# Minibinder variants against yeast phosphatase Psr1

A proline on a β-strand, flanked by loops and an acid-rich helix, marked the binding site on the FCP1 homology domain of Psr1, a phosphatase from Saccharomyces cerevisiae. Every structure and outcome described here was computed rather than measured.

Target sequence: STKGKKCLILDLDETLVHSSFKYLRSADFVLSVEIDDQVHNVYVIKRPGVEEFLERVGKLFEVVVFTASVSRYGDPLLDILDTDKVIHHRLFREACYNYEGNYIKNLSQIGRPLSDIIILDNSPASYIFHPQHAIPISSWFSDTHDNELLDIIPLLEDL

Starting binder: MNMKKSAREYLLKFVKFQIEIAKKIKSKEAQRELLALIQYFIVFFGVGAKEMKKKLKKAIKATDKDLELSKKYGIEILKFYLEELKKLE

Here is the predicted structure of the unmutated complex.
């Protein structure tokens, strides 16, 4: 049940994971994604602490992943990443507002009061309409010593 | 501005880290992303917004022609907000 819980909106790429079409020896898993009738390998690495992060925020919030990526990449990725089924809803590129090539996440369209929504996104362009509801996080690519996901939990617990 | 201790502690770490990233930026694209983050801070904090918006405009103008000048202005803005965060006790 999510009754009475605030809504936490999570970006996917460079916030929870990093993905590459180029081979990565360190990849945690590999996706097969069809693009233009051709299958491509997408090599995914998980940001440190992402599974613990999801587990802990899933107890505190209604969790929604909102990504500018397409579902044929995001769905299989999240099926693997979200083993405990913490994520209540998934929103993809078609849910974003495209302004001059910037995919903006309009939180007014989520169907919850803005006062109950928090967004965690590595791209400030994504939350330009709602800066008061955003918590910034650095873009992540490969640093195994990164601890930002876990560092942010005490702030989230105080909300 | 009223800010809980947990938010202040996180933002202090975050801004310090962004200053270190800013010093290492070598591409115009990375600099534009940093300046977008700086715009967020100006709006979020509100303190010194008029002066910091002027400096931000200078940084944006400089990005394509003088990356080092753009980085200098960006770092100055981040340092301003780092000092503002330190004042919140």
């Amino acid at each position: 049940s999510t009754k009475g819980k605030k809504c936490l909106i999570l970006d996917l790429d460079e916030t929870l994971v990093h993905s590459s079409f180029k081979y990565l020896r360190s990849a945690d898993f590999v996706l097969s994604v069809e693009i233009d009738d051709q299958v491509h390998n997408v090599y995914v690495i998980k940001r440190p602490g992402v599974e613990e992060f999801l587990e802990r925020v899933g107890k505190l919030f209604e969790v929604v992943v909102f990504t500018a990526s397409v579902s044929r990449y995001g769905d299989p990725l999240l099926d693997i990443l979200d083993t405990d089924k913490v994520i209540h809803h998934r929103l993809f590129r078609e849910a974003c507002y495209n302004y001059e090539g910037n995919y903006i996440k309009n939180l007014s369209q989520i169907g919850r009061p803005l006062s109950d929504i928090i967004i965690l996104d590595n791209s400030p362009a994504s939350y330009i309409f709602h800066p008061q509801h955003a918590i910034p996080i650095s873009s992540w690519f490969s640093d195994t010593h990164d601890n930002e996901l876990l560092d942010i939990i005490p702030l989230l617990e105080d909300l | 501005m009223n800010m809980k201790k947990s938010a202040r502690e996180y933002l202090l770490k975050f801004v310090k880290f962004q200053i270190e990233i800013a010093k290492k930026i070598k591409s115009k694209e990375a600099q534009r992303e940093l300046l977008a983050l700086i715009q967020y801070f100006i709006v979020f904090f509100g303190v010194g917004a008029k002066e910091m918006k002027k400096k931000l405009k200078k940084a944006i103008k400089a990005t394509d022609k003088d990356l080092e000048l753009s980085k200098k202005y960006g770092i100055e803005i981040l340092k301003f907000y780092l000092e503002e965060l330190k004042k919140l006790e």

The binder's first helix ran across that proline, Pro136, and the target helix spanning Glu148 to Asp158. Its second helix covered the target's Pro124, Tyr127 and Pro131. Each mutant was built on and compared with the template, the best design up to that point.

## A7L

The binder's Ala7, in helix 1, rested against target Leu155. With leucine in its place, predicted affinity fell sharply. The mutant could not be placed reliably on the target, so no contacts were available to explain the loss.

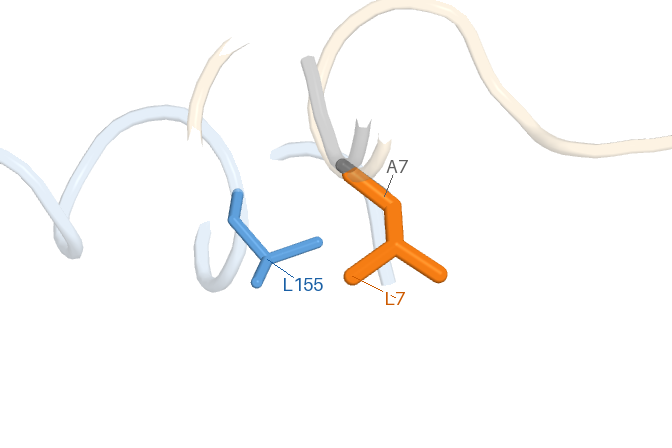
A7L beside target Leu155, with the old side chain gray, the new one orange and the target blue. Only one of the repeated predictions is pictured each time, with dashes for its possible hydrogen bonds; some don't hold up in repeat predictions, and the text doesn't count them.

## F17K

Phe17, farther along binder helix 1, lay against target Ser138. The lysine mutant was predicted to bind far better and became the template. Lys17 kept that contact and formed salt bridges with target Asp146 and Glu148, despite the like charge of target Arg47 nearby. This polar patch probably suited lysine better than a hydrophobic ring, although the swap did not separate gaining a charge from losing the ring.

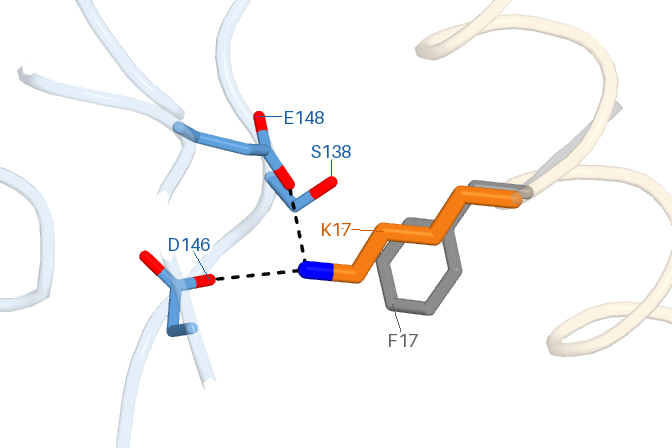
F17K with target Ser138, Asp146 and Glu148.

## K17R

Arginine replaced the binder lysine that paired with target Asp146 and Glu148. The prediction hardly moved, and Lys17 stayed. Arg17 bridged to target Glu148 and Asp151 instead, which suggested that the acidic cluster could accommodate either cation.

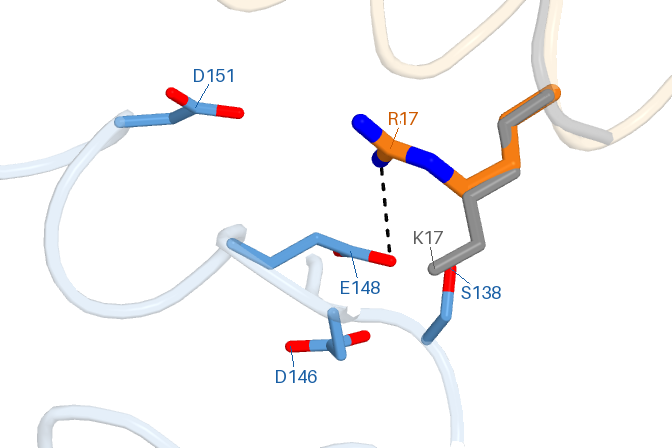
K17R with target Ser138, Asp146, Glu148 and Asp151.

## A7E

This swap put an acid where binder Ala7 touched target Leu155. The mutant came out about level and was not kept. Glu7 still leaned on Leu155, while binder Leu11 and Val43 lost touch with target Pro136 and Pro131, respectively. The position apparently had room for a longer, flexible side chain.

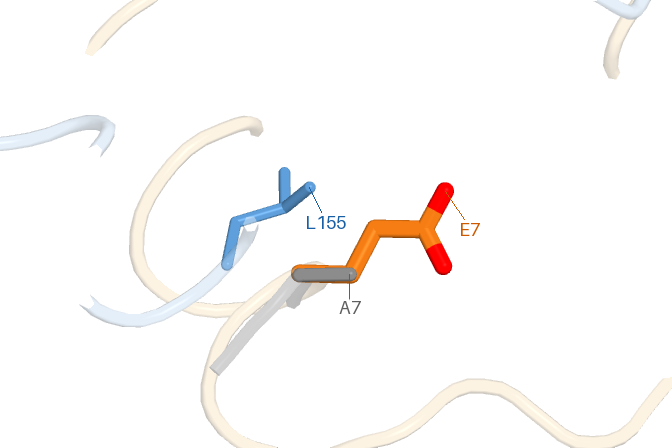
A7E beside target Leu155.

## A7Y

The same alanine, next to target Leu155, was changed to tyrosine. This mutant was predicted to bind worse. Tyr7 traded the Leu155 contact for a hydrogen bond to the backbone of target Ala134, and packing shifted around binder Lys4 and Ser6. The ring may have displaced the start of the helix. Since leucine also lost ground and glutamate did not, shape or polarity seemed to matter more than length.

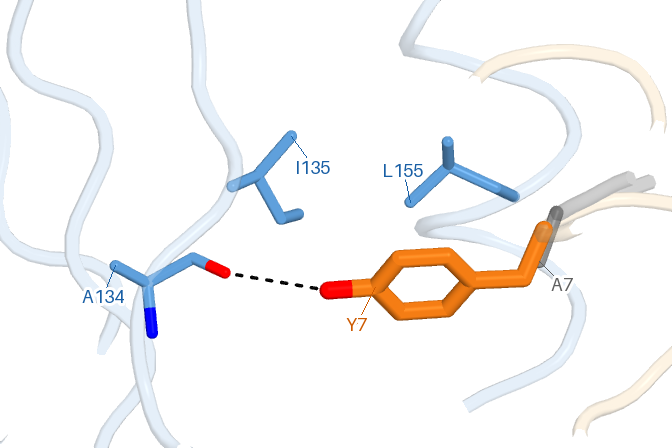
A7Y with target Ala134, Ile135 and Leu155.

## Y40Q

Tyr40, in binder helix 2, sat among target Tyr127, Pro131 and Pro136 and hydrogen-bonded to the Ala134 backbone. Glutamine came out slightly behind in the prediction. It bonded to the backbones of Pro131 and Ala134 and reached target Pro124, but no longer touched Pro136. Its polar contacts probably made up for much, though not all, of the ring's packing.

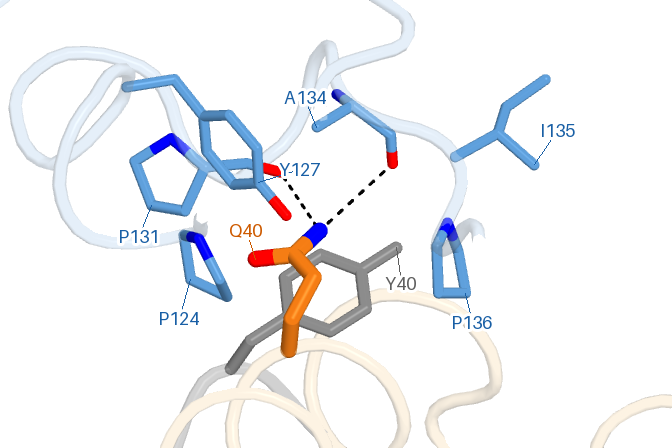
Y40Q with target Pro124, Tyr127, Pro131, Ala134 and Pro136.

## Y10K

The binder's Tyr10 nestled against target Ile135, Asp151, Ile152 and Leu155, with a hydrogen bond to the Pro136 backbone. Swapping it for lysine was expected to hurt badly, and no trustworthy model of the complex emerged. A plausible reason was that this largely hydrophobic spot could not accept a charge in place of a ring, even with acids close by.

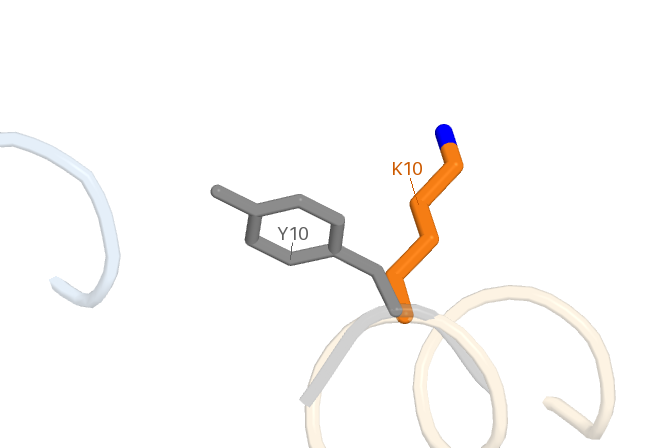
Y10K, with the old binder overlaid on the new pose and no target residue near enough to draw.

## F14M

Phe14 of binder helix 1 covered target Pro136, Ile137 and Ser138. Predicted affinity fell with methionine. Met14 held on to Pro136 and Ile137 but lost Ser138, and the binder's Tyr10 and Leu11 also gave up some packing. A flexible chain probably covered this stretch less well than a flat ring.

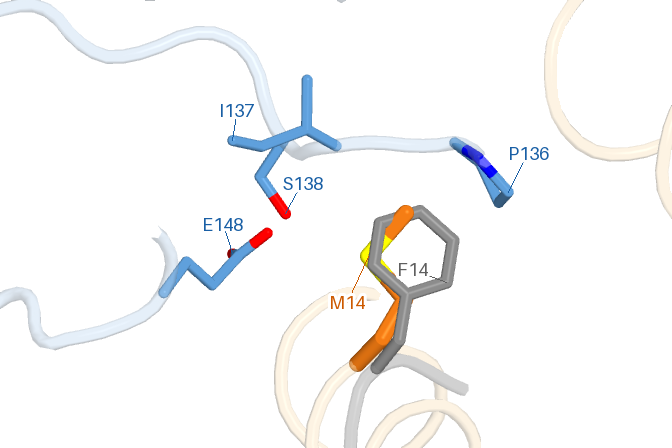
F14M with target Pro136, Ile137, Ser138 and Glu148.

## L11Y + Y40H + F44I

Three binder residues changed together. Leu11 had touched target Pro136, Tyr40 had occupied its niche by target Tyr127, and Phe44 had made no lasting contact. The mutant was superior by the score and became the template.

Tyr11 stayed on Pro136, and His40 packed against target Tyr127, Pro131, Ala134 and Pro136 without the backbone hydrogen bond. Ile44 grazed target Pro131 and Gln132, while binder Leu37 newly reached Pro136. Closer packing around that proline may have helped, but this mutant alone could not show which swap was responsible.

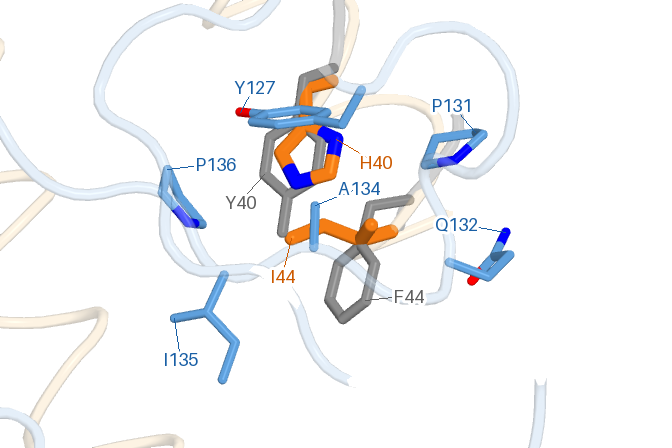
Y40H + F44I with target Tyr127, Pro131, Gln132, Ala134 and Pro136.

## A59I

Ala59, in binder helix 3, had no regular partner on the target. Isoleucine left predicted affinity essentially unchanged and was not carried forward. A backbone hydrogen bond appeared between binder Val43 and target Gln132, but Ile59 itself stayed off the interface, which probably explained the tie.

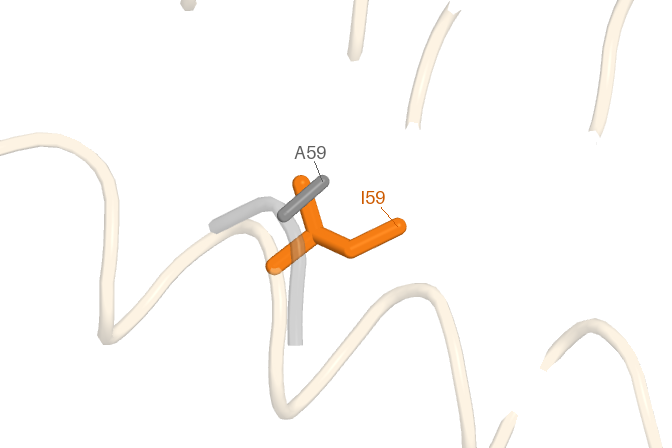
A59I, with no target residue close enough to show.

## Q18S + H40F + V43I

In the template, Gln18 hydrogen-bonded to target Ser138, His40 filled the niche by target Tyr127, and Val43 touched target Pro131. Replacing all three made little difference to the prediction, so the template stood. Ser18 lost the hydrogen bond, whereas Phe40 and Ile43 kept their predecessors' partners. Either that bond was dispensable, or gains such as a hydrogen bond from binder Tyr10 to target Glu148 offset its loss.

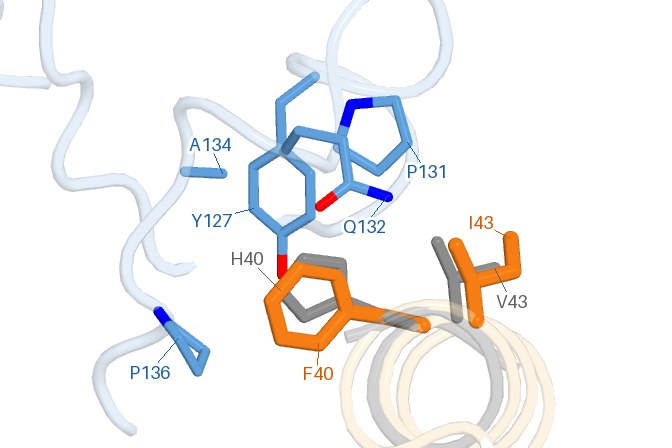
H40F + V43I with target Tyr127, Pro131, Gln132, Ala134 and Pro136.

## K17S

Binder Lys17, salt-bridged to target Asp146 and Glu148, was shortened to serine. The mutant was predicted to bind about as well, and lysine was retained. Ser17 merely brushed target Ser138 and formed no salt bridges. The earlier gain from F17K may therefore have come mostly from removing phenylalanine from a polar patch. Repulsion from target Arg47 might also have cancelled part of lysine's attraction to the acids.

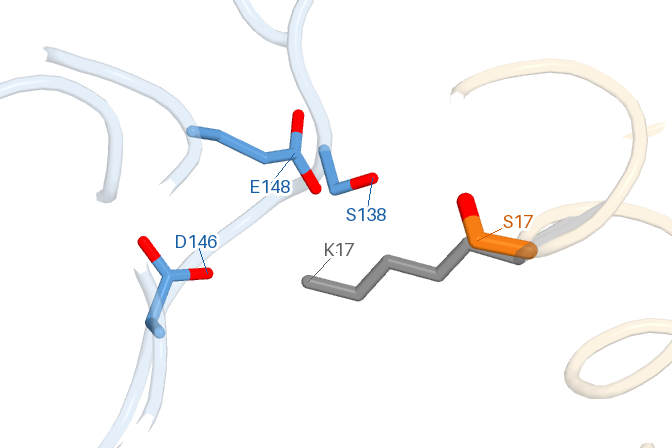
K17S with target Ser138, Asp146 and Glu148.

## F14Q

In this template, Phe14 contacted target Pro136, Ile137, Ser138 and Glu148. The glutamine mutant was inferior by the score. Gln14 hydrogen-bonded to Ser138 and Glu148 but gave up the ring's packing. Together with the methionine result, this pointed to a preference for a broad aromatic surface here.

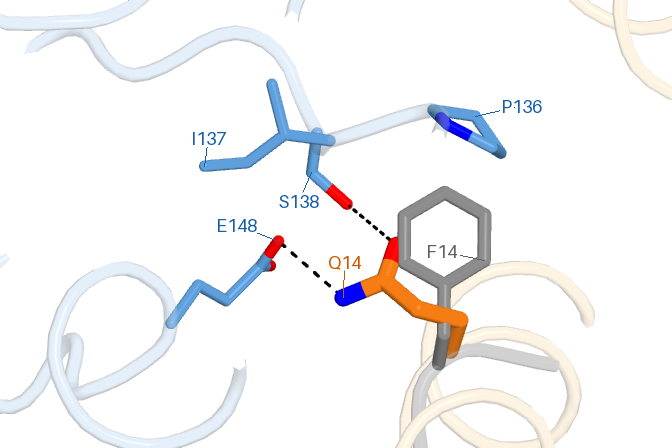
F14Q with target Pro136, Ile137, Ser138 and Glu148.

## H40Y

Binder His40, lying against target Tyr127, Pro131, Ala134 and Pro136, was returned to tyrosine. Predicted affinity rose slightly, making this mutant the template. Tyr40 kept those contacts and regained the hydrogen bond to the Ala134 backbone, a combination that probably gave it the edge. By inference, the gain from L11Y + Y40H + F44I had come from L11Y, F44I or both.

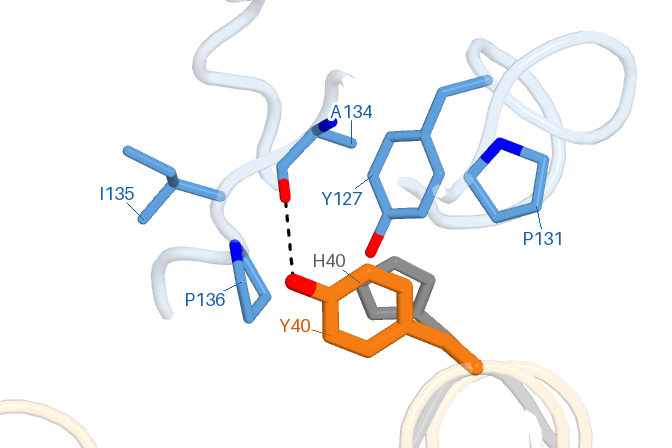
H40Y with target Tyr127, Pro131, Ala134, Ile135 and Pro136.

## Y10V

Valine replaced binder Tyr10, which stretched from target Asp151, Ile152 and Leu155 across to Ile135 and the Pro136 backbone. The mutant came out behind in the prediction. Val10 reached only Ile152 and Leu155, and new contacts from binder Glu33 to target Ser123 and Pro124 did not compensate. Hydrophobicity without tyrosine's reach and hydroxyl appeared insufficient.

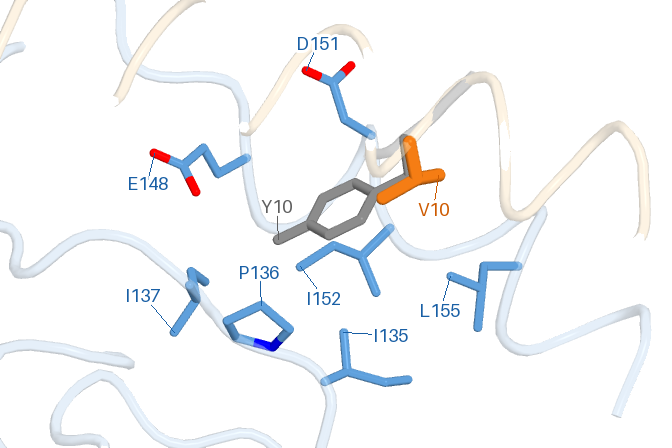
Y10V with target Ile135, Pro136, Asp151, Ile152 and Leu155.

## K13N

Lys13 of binder helix 1 formed a salt bridge with target Asp151. Asparagine was expected neither to help nor to hurt, and the template was kept. Asn13 made no consistent contact with the target, suggesting that the ion pair had contributed little, as is common where water competes for the charges.

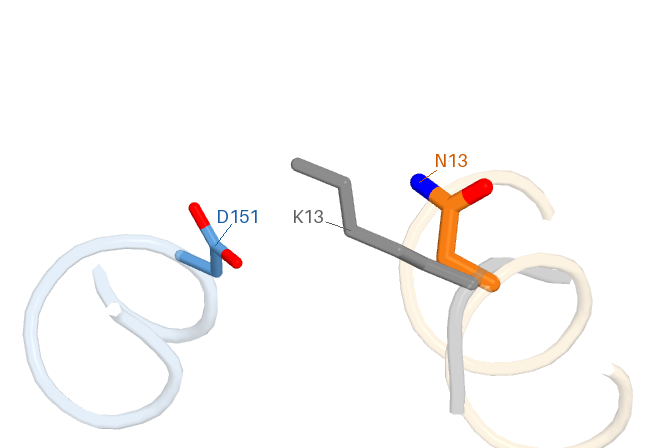
K13N beside target Asp151.

## L11Y + F17K + F44I

The best design overall was the template left by H40Y. It differed from the start by L11Y + F17K + F44I and was predicted to bind far better, with a confidently modelled interface.

Final binder: MNMKKSAREYYLKFVKKQIEIAKKIKSKEAQRELLALIQYFIVIFGVGAKEMKKKLKKAIKATDKDLELSKKYGIEILKFYLEELKKLE

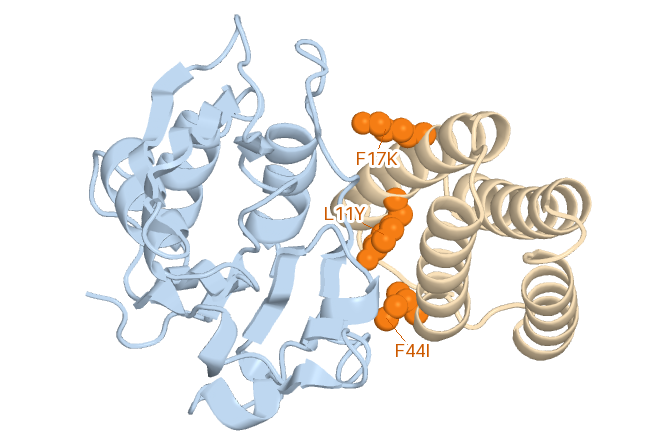
The final complex, with the target pale blue, the binder pale orange and the side chains that differ from the start as orange spheres.

## What the predictions favored

The predictions favored an aromatic core around target Pro136, carried by binder positions 10, 14 and 40. Tyrosine suited position 10, where it joined hydrophobic packing to a backbone hydrogen bond, and phenylalanine outdid methionine and glutamine at position 14. Position 40 was more tolerant, with tyrosine only slightly ahead of histidine and glutamine. Binder Tyr11 and Ile44 were favored as a pair but were never tested separately.

At the binder's edges, position 17 did best with a polar side chain, whether lysine, arginine or serine, and position 7 accepted alanine or glutamate. The salt bridges from positions 13 and 17 could each be removed at little predicted cost. The choices to avoid were phenylalanine at 17, leucine or tyrosine at 7, and losing the ring at 10 or 14, above all by placing lysine at 10.